# Reading an antibody interface with a Chitinophaga HTH protein

The target is an HTH domain-containing protein from Chitinophaga, possibly just one domain of it: MTIDILYRLEHIDNLIRIKGTGTPDQLAHRLGMSRRSLFDYLNLMKEYGAPIKYCSHRQSYYYETEGRFMAMCTFKEEGEEINI

The starting binder is an antibody Fv: VH: QVQLVESGGGVVRPGRSLRLSCAASGFTFSDDAMNWVRQAPGKGLEWVAYISNDGYVKYYRDSVKGRFTISRDDSKNTLYLQMNSLRTEDTAVYYCARDFEEETPSGDIDSYIDVWGLGTTVTVSS VL: DIVMTQSPLSLSVTPGEPASISCRSSQSLLLVDTTNSLDWYLQKPGHSPQLLIYLGSNRFSGVPDRFSGSGSGTEYTLKISRVEAEDVGVYYCMQDKFNPPTFGQGTKLEIK

The two are predicted to dock like this:
């Protein structure tokens, strides 16, 4: 579940960066999700600052400013609190 | 003033074909995905088929796959449903419905089925 | 396919009194940002369906504020705070998180 979400976010980010998503329906179909589910992923990315735009002429989502979306779950030890 | 008007329904015997049309007006038809939804007499709503705004992505309910074909002609603002090998269980009122996509002021992309046609009746009986 | 189960299947309400319609899904309709992919429709007698509520709780344009949607996950409720004569018809919930979209079996609302 969680790994699938992170994998999907990474895929969407990669396709947006290369301007190769296709139309919203094409992208949703490629990812094996409903169009409404795709929009929800895009809205989540926008909420975290991704400047996602859609170009109907190119039939692709793209980033208005160059960048990438970084979604990760990691554990970090508290370095300063090693002295417990 | 957004309007959808279906036509092409009728009474046919099992195994025959019908083609339904849905004439769209009051909006830019080529911008929106479209659905067919049916309702058997005295029964609830049942989604049938979907076509993307560009016409390249299509989905069907399992019971109609291989028998029904959804298509669109954007130059005529018309949605079609070709129904082949009709069965008695296909008897229903058929609605076309617009699948509208909007970007909210906050930048979210929402979608919903907002406009339905008046329906056209298909009766398949022996 | 996702099964949508409505209850009750029929109800009679005195005008001015509240009504509540439940919808249960066979799987969670929560989207990744925690919005709910559950819509409500009304079909008045002799008419085509009309959208009332989309994405769980958003009232569609022109829908009176006496209609509200709530719930999360697998359990959803449509409430009408004061039923009016024009509210008569059949109410459907619909999910669009999973393909294919599926509807509940409908709830018929009548006036006593």
């Amino acid at each position: 579940m969680t790994i699938d979400i992170l994998y999907r976010l990474e895929h969407i980010d990669n396709l947006i960066r290369i301007k190769g998503t296709g139309t919203p329906d094409q992208l949703a179909h490629r990812l094996g999700m409903s169009r409404r589910s795709l929009f929800d992923y895009l809205n989540l990315m926008k909420e975290y600052g991704a400047p996602i735009k859609y170009c109907s002429h190119r039939q692709s989502y793209y980033y208005e400013t160059e960048g990438r979306f970084m979604a990760m779950c990691t554990f970090k030890e508290e370095g300063e609190e090693i002295n417990i | 003033q957004v309007q959808l008007v279906e036509s092409g329904g009728g009474v046919v015997r099992p195994g025959r074909s019908l083609r339904l049309s849905c004439a769209a007006s009051g909006f830019t038809f080529s911008d929106d995905a479209m659905n067919w939804v049916r309702q058997a007499p005295g029964k609830g709503l049942e989604w049938v088929a979907y076509i993307s705004n560009d016409g390249y992505v299509k989905y069907y309910r399992d019971s109609v796959k291989g028998r029904f074909t959804i298509s669109r002609d954007d130059s005529k603002n018309t949605l079609y449903l070709q129904m082949n090998s009709l069965r008695t269980e296909d008897t229903a009122v058929y609605y076309c419905a617009r699948d509208f996509e909007e970007e909210t002021p906050s930048g979210d992309i929402d979608s919903y089925i907002d406009v339905w046609g008046l329906g056209t009746t298909v009766t398949v009986s022996s | 396919d996702i099964v949508m189960t409505q209850s009750p299947l029929s109800l009679s309400v005195t005008p001015g009194e509240p009504a509540s319609i439940s919808c249960r899904s066979s799987q969670s309709l929560l989207l990744v940002d925690t919005t709910n992919s559950l819509d409500w429709y009304l079909q008045k007698p002799g008419h085509s369906p009309q959208l009332l509520i989309y994405l769980g709780s958003n009232r569609f344009s022109g829908v009176p504020d006496r209609f509200s949607g709530s719930g999360s996950g697998t359990e959803y409720t449509l409430k009408i705070s004061r039923v009016e004569a024009e509210d008569v018809g059949v109410y459907y919930c619909m999910q669009d998180k999973f393909n294919p979209p599926t509807f509940g079996q409908g709830t018929k609302l009548e006036i006593k």

The site is mostly helical. VH meets target Asp25, Gln26, His29 and Arg35, and its CDR-H3 extends across target Phe39 to Lys46. VL gathers around target Ser34, Arg36 and Asp40.

Binder residues are marked VH or VL and numbered sequentially along each chain. Each mutant is compared with the reference, the best design so far. No experiment stands behind these structures or binding outcomes; all are computed predictions.

## VL p.Asn99His

Here VL p.Asn99His is examined, and predicted binding is essentially unaffected. Both side chains rest against target Ser34 from CDR-L3, so the ring appears to add little. The starting design remains the reference.

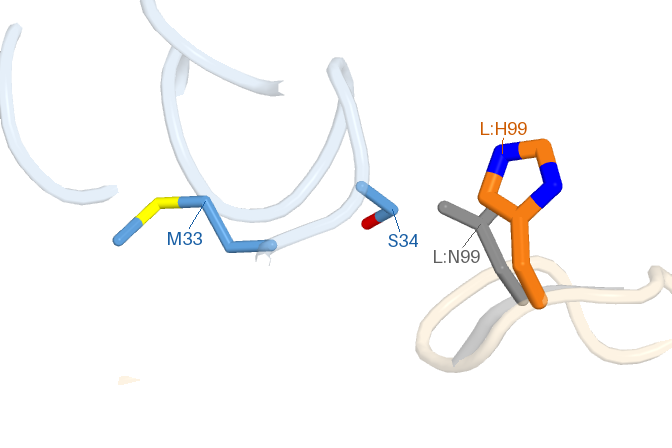
VL p.Asn99His beside target Met33 and Ser34, with the old side chain gray, the new one orange and target residues blue. Throughout, dashed lines are the polar contacts of just the one model drawn; the discussion ignores those that don't recur across predictions.

## VH p.Tyr50Glu

With VH p.Tyr50Glu, predicted affinity worsens. The CDR-H2 tyrosine lies against target Asp25 and hydrogen-bonds to it and to target Arg35. The mutant cannot be placed reliably, but losing the ring and bringing an acid near Asp25 are plausible costs.

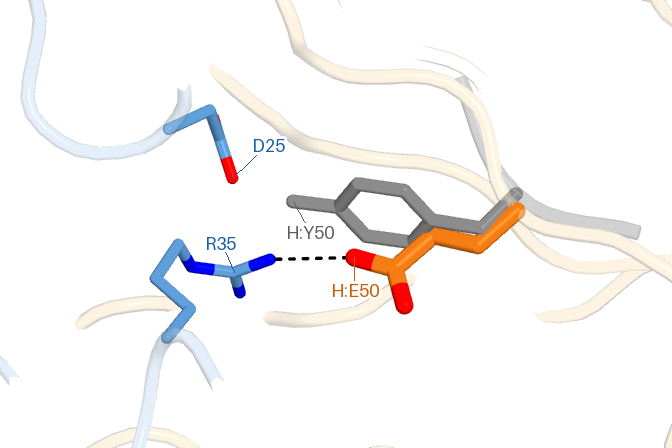
VH p.Tyr50Glu with target Asp25 and Arg35.

## VH p.Asp108Gln and VL p.Asp33Gly

If VH p.Asp108Gln and VL p.Asp33Gly were made, binding would be expected to improve. VH residue 108 touches target Asn43 either way. In CDR-L1, glycine keeps the backbone hydrogen bond to target Asp40 while removing a carboxylate pressed against that acid. Elsewhere, VH Asp54 loses its hydrogen bond to target Gln26, and VH Val57 leaves target His29.

Relief of charge repulsion is a reasonable explanation, although neither substitution is tested alone. Both enter the reference.

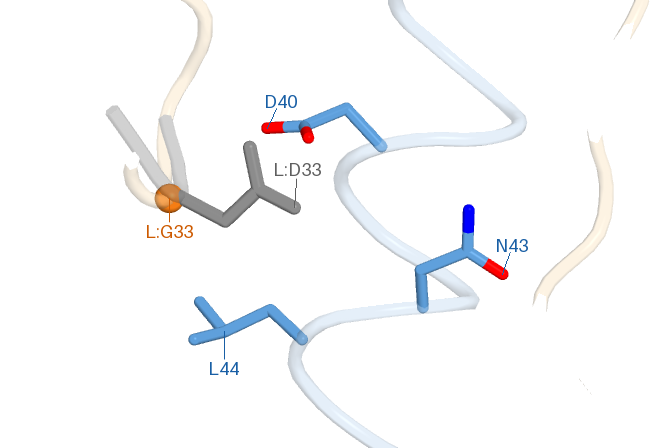
VL p.Asp33Gly with target Asp40, Asn43 and Leu44.

## VH p.Ser52Val

The VH p.Ser52Val mutant is predicted to bind far less tightly than the reference. The small CDR-H2 serine sits against target Asp25. A branched, nonpolar valine may crowd that carboxylate, though there is no dependable model of the mutant complex to confirm it.

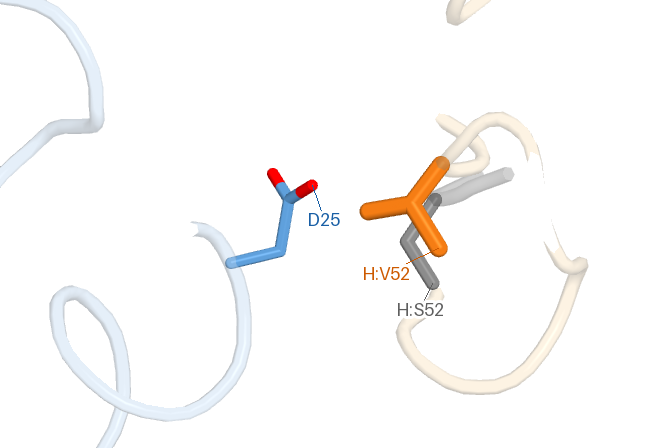
VH p.Ser52Val with target Asp25.

## VH p.Tyr59Phe and VL p.Leu31Ile

Here VH p.Tyr59Phe and VL p.Leu31Ile are examined together, and modelled binding is about the same. Without its hydroxyl, VH residue 59 loses the hydrogen bond to target His29. VL residue 31 leaves target Asp40 and only grazes target Ile5, while VL Val32 and Gly33 lose their backbone bonds to Asp40.

In possible compensation, VL Lys97 gains a salt bridge to target Asp40 and packing against Ser37, and VH Asp54 regains target Gln26. Neither substitution is kept.

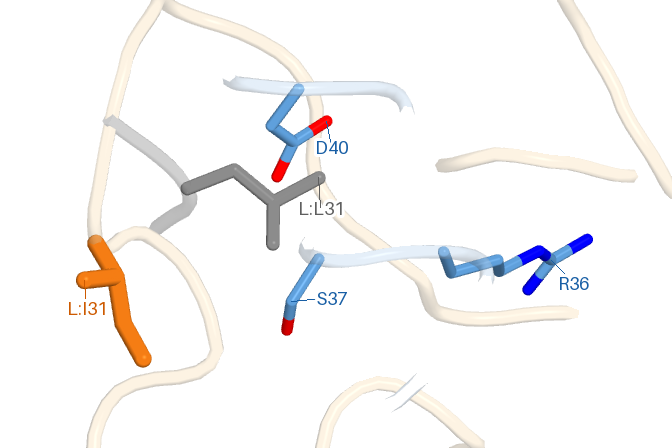
VL p.Leu31Ile with target Arg36, Ser37 and Asp40.

## VH p.Ala33Trp

For VH p.Ala33Trp, predicted affinity falls sharply. The CDR-H1 alanine just brushes target Arg35, and the mutant has no reliable bound arrangement. A light contact need not mean spare room: the indole probably does not fit.

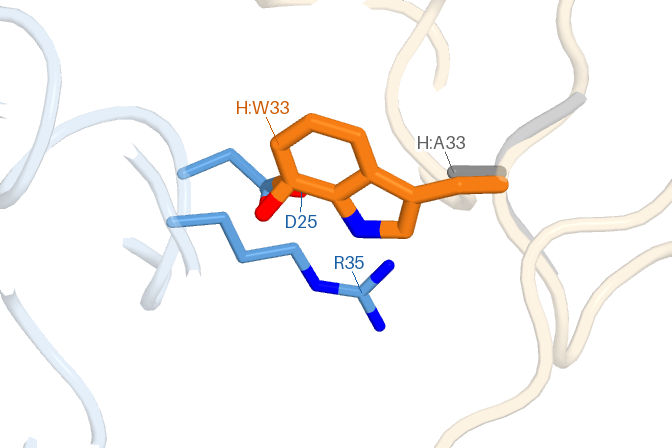
VH p.Ala33Trp with target Asp25 and Arg35.

## VH p.Ser52Asp and VH p.Tyr56Phe

If VH p.Ser52Asp and p.Tyr56Phe were made, binding would be expected to suffer. VH residue 52 still meets target Asp25, but now sets one negative charge beside another. VH residue 56 skims target Gln26 with either ring. Repulsion is a plausible cause, though the pairing leaves it unproven.

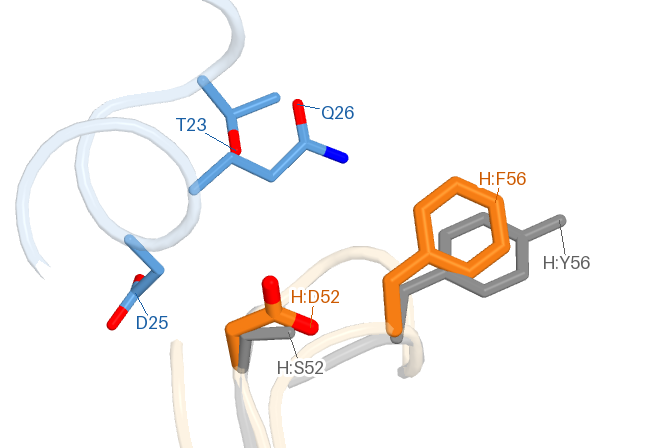
VH p.Ser52Asp and p.Tyr56Phe with target Thr23, Asp25 and Gln26.

## VH p.Tyr50Asn and VH p.Tyr112Trp

The mutant carrying VH p.Tyr50Asn and p.Tyr112Trp is predicted to bind less tightly than the reference. Asparagine holds none of the tyrosine's contacts with target Asp25 and Arg35, while VH residue 112 remains marginal to target Arg36. New contacts, VH Val57 with target His29 and a VH Glu101 salt bridge to Arg35, do not rescue it. Both replacements of VH Tyr50 suggest that its reach matters, although the tryptophan may contribute here.

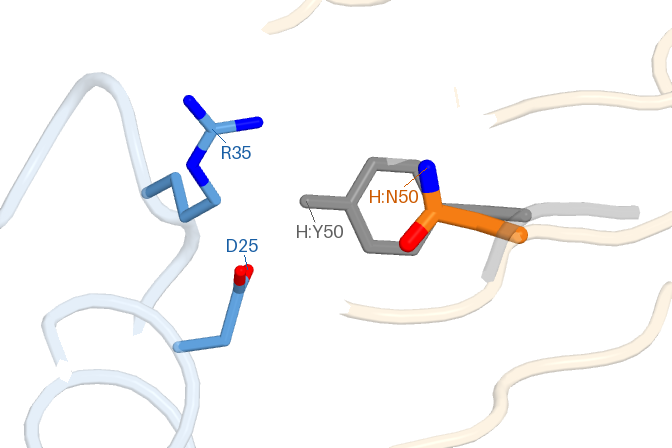
VH p.Tyr50Asn with target Asp25 and Arg35.

## VL p.Asp96Ser

Here VL p.Asp96Ser leaves predicted binding much as it was. This CDR-L3 position keeps its backbone bond to target Ser34 and trades packing against target Arg36 for a hydrogen bond. The exchange appears even, and the reference keeps aspartate.

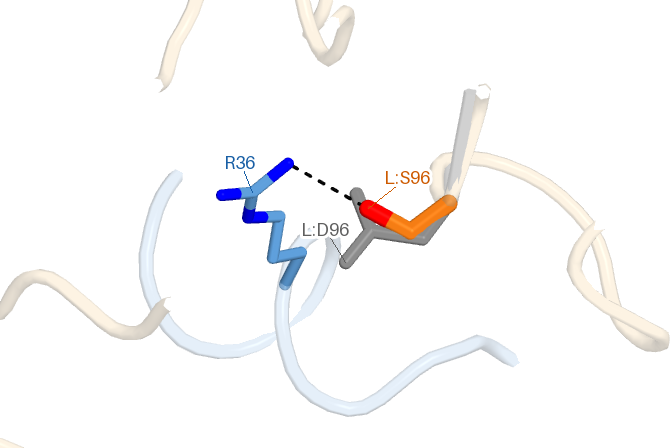
VL p.Asp96Ser with target Arg36.

## VL p.Asn99Val

With VL p.Asn99Val, computed affinity is maintained. Valine rests on target Ser34 as asparagine and histidine do, suggesting an undemanding contact. The bond from VH Asp54 to target Gln26 returns without evident benefit, and the reference stands.

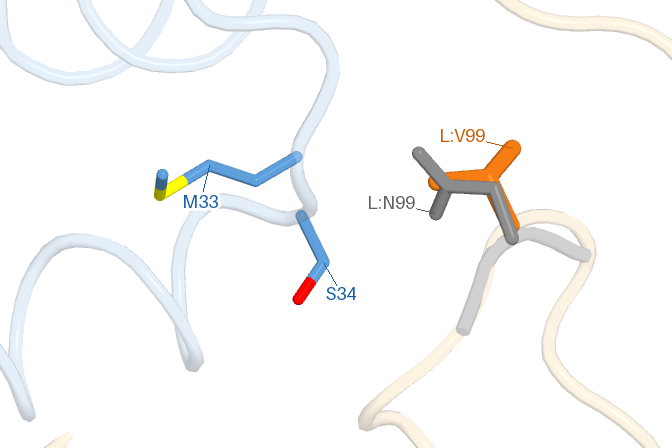
VL p.Asn99Val with target Met33 and Ser34.

## VH p.Gln108Lys and VL p.Val32Ile

If VH p.Gln108Lys and VL p.Val32Ile were made, predicted binding would hardly change. Lysine still lies against target Asn43. Isoleucine preserves the backbone bond to target Asp40 and the packing with Asp40 and Tyr41, exchanging target Ile5 for Leu44, a similar hydrophobic partner. VH Asp54 again bonds to target Gln26. Neither substitution is carried forward.

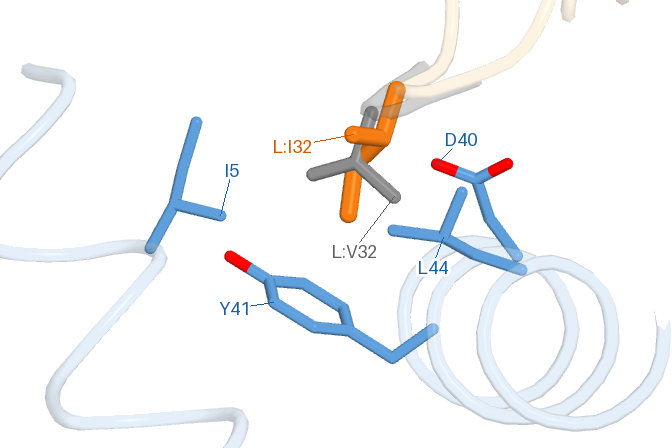
VL p.Val32Ile with target Ile5, Asp40, Tyr41 and Leu44.

## VH p.Ala33Glu

The VH p.Ala33Glu mutant is expected to bind less tightly than the reference. Glutamate lies along target Arg35 and forms a salt bridge with it, and VH Glu101 gains one too. However, the new acid also approaches target Asp25. Repulsion may outweigh the bridges, and the tryptophan result suggests that space is limited as well.

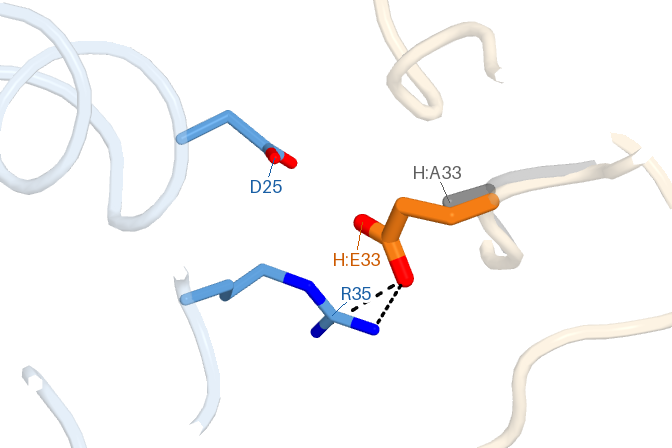
VH p.Ala33Glu with target Asp25 and Arg35.

## VH p.Glu101Ala

Here VH p.Glu101Ala is examined, and predicted binding is enhanced. Alanine preserves this CDR-H3 contact with target Phe39, probably without the cost of stripping water from a carboxylate. VH Asp99 gains a backbone hydrogen bond with target Arg35, while VH Tyr50 loses its bond to that arginine. This mutant becomes the reference.

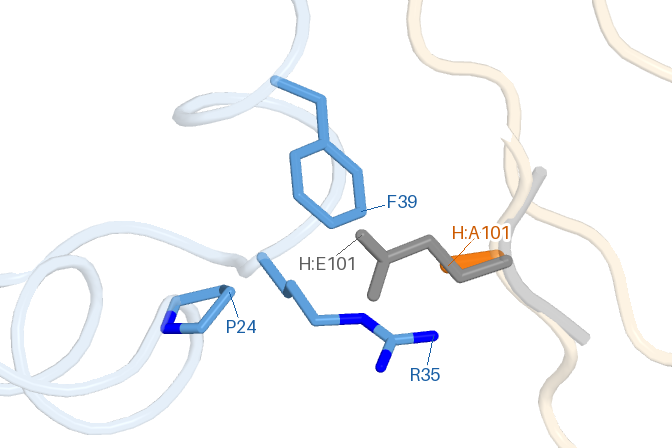
VH p.Glu101Ala with target Pro24, Arg35 and Phe39.

## VH p.Ser111Asp

For VH p.Ser111Asp, predicted affinity holds steady. Aspartate retains the backbone bond to target Arg36 and the contact with Phe39, adding packing against Arg36 and salt bridges to target Arg35 and Arg36. The cost of burying a charge may cancel these gains. Serine stays.

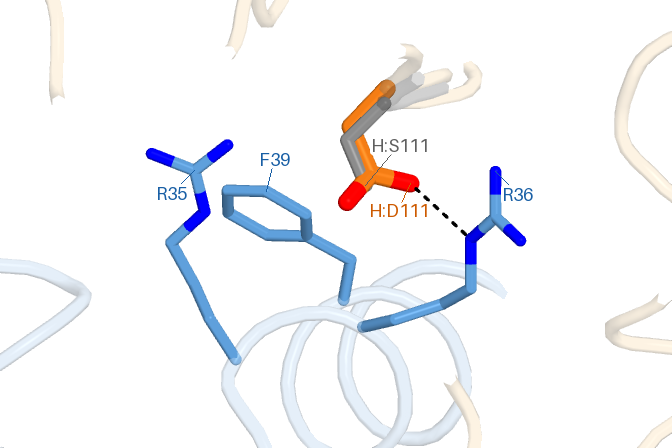
VH p.Ser111Asp with target Arg35, Arg36 and Phe39.

## VH p.Gln108Leu and VL p.Val32Ser

If VH p.Gln108Leu and VL p.Val32Ser were made, modelled binding would be compromised. Leucine touches target Glu47 as well as Asn43. Serine adds a hydrogen bond to target Asp40 but gives up valine's packing with target Ile5, Asp40, Tyr41 and Leu44, and VL Gly33 loses its backbone bond to Asp40. Uncovering that largely hydrophobic patch is a likely cost, though the two substitutions are not separated.

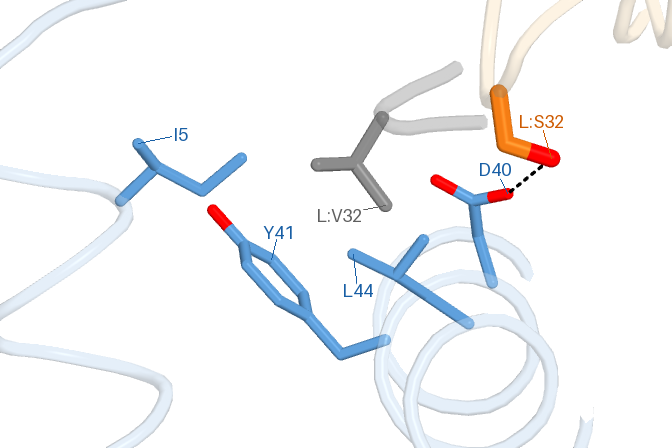
VL p.Val32Ser with target Ile5, Asp40, Tyr41 and Leu44.

## VL p.Leu31Phe

The VL p.Leu31Phe mutant is predicted to bind about as well as the reference. The ring keeps contact with target Asp40 and also reaches Tyr41, without apparent advantage. The position seems to accept several hydrophobic shapes, and leucine is retained.

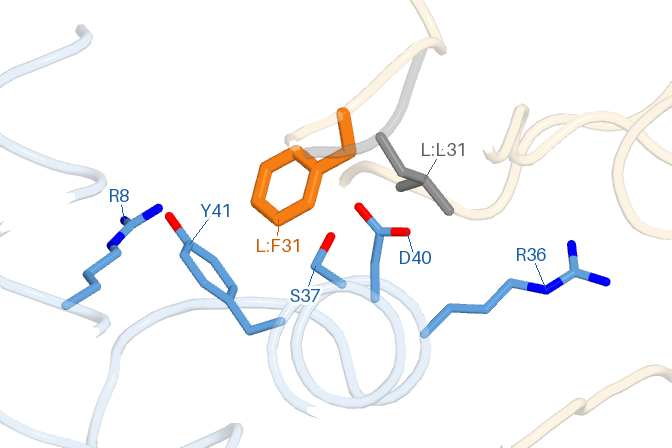
VL p.Leu31Phe with target Arg8, Arg36, Ser37, Asp40 and Tyr41.

## VH p.Asp110Ile

Here VH p.Asp110Ile is examined, and computed binding is enhanced. The aspartate has no stable target contact, and isoleucine only grazes target Phe39, so contacts do not explain the gain. An effect on the shape or charge of CDR-H3 is possible. The substitution joins the reference.

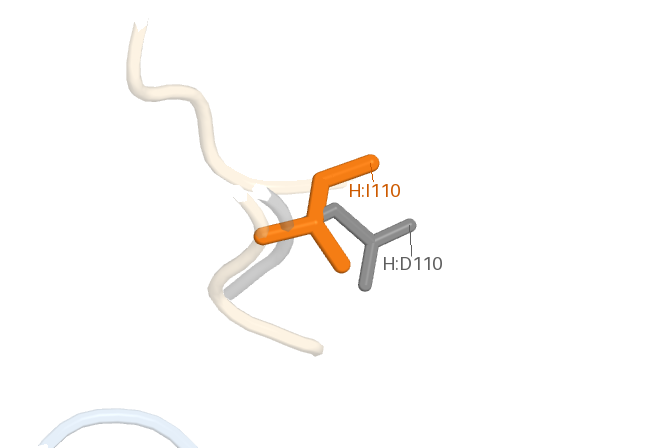
VH p.Asp110Ile, with no target residue near enough to draw.

## VH p.Tyr112Asp

With VH p.Tyr112Asp, predicted affinity worsens. Both residues make only glancing contact with target Arg36, which leaves the loss unexplained. The ring may help support CDR-H3, and the reference keeps it.

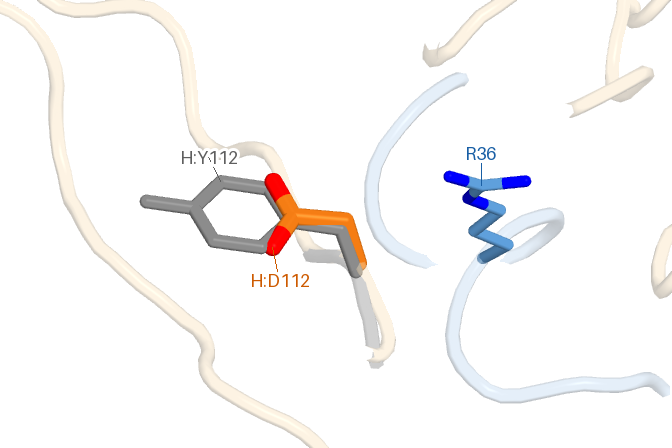
VH p.Tyr112Asp with target Arg36.

## The resulting design and what the target wants

The best design carries VH p.Glu101Ala, p.Asp108Gln and p.Asp110Ile with VL p.Asp33Gly. It is predicted to bind far better than the start, with a confidently modelled interface.

Its sequence is: VH: QVQLVESGGGVVRPGRSLRLSCAASGFTFSDDAMNWVRQAPGKGLEWVAYISNDGYVKYYRDSVKGRFTISRDDSKNTLYLQMNSLRTEDTAVYYCARDFAEETPSGQIISYIDVWGLGTTVTVSS VL: DIVMTQSPLSLSVTPGEPASISCRSSQSLLLVGTTNSLDWYLQKPGHSPQLLIYLGSNRFSGVPDRFSGSGSGTEYTLKISRVEAEDVGVYYCMQDKFNPPTFGQGTKLEIK

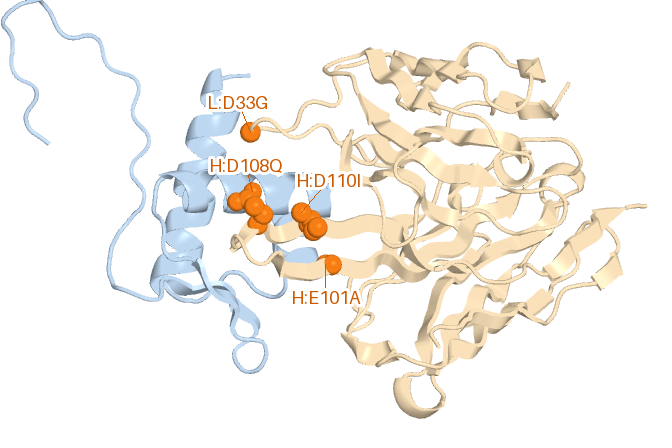
The whole final complex, with the target pale blue, the binder pale orange and side chains that differ from the start as orange spheres.

The predictions favor a binder whose acids have positive partners: VH Asp99 with target Arg35, VL Asp39 with target Arg36, and VH Glu103 with target Lys46. These pairs persist, though none is tested by substitution. Around target Phe39, they favor nonpolar residues at VH 101 and 110, alongside VH Ile109. Near target Asp25, they favor VH Tyr50 with small, uncharged VH Ala33 and Ser52. Around target Asp40 and Tyr41, they favor valine or isoleucine at VL 32 and glycine at VL 33, on the evidence of paired substitutions.

VL 31, 96 and 99 and VH 111 appear tolerant. The changes to avoid are extra bulk at VH 33 or 52, loss of the ring at VH 50 or 112, and acids beside target Asp25 or Asp40, even when a new salt bridge comes with them.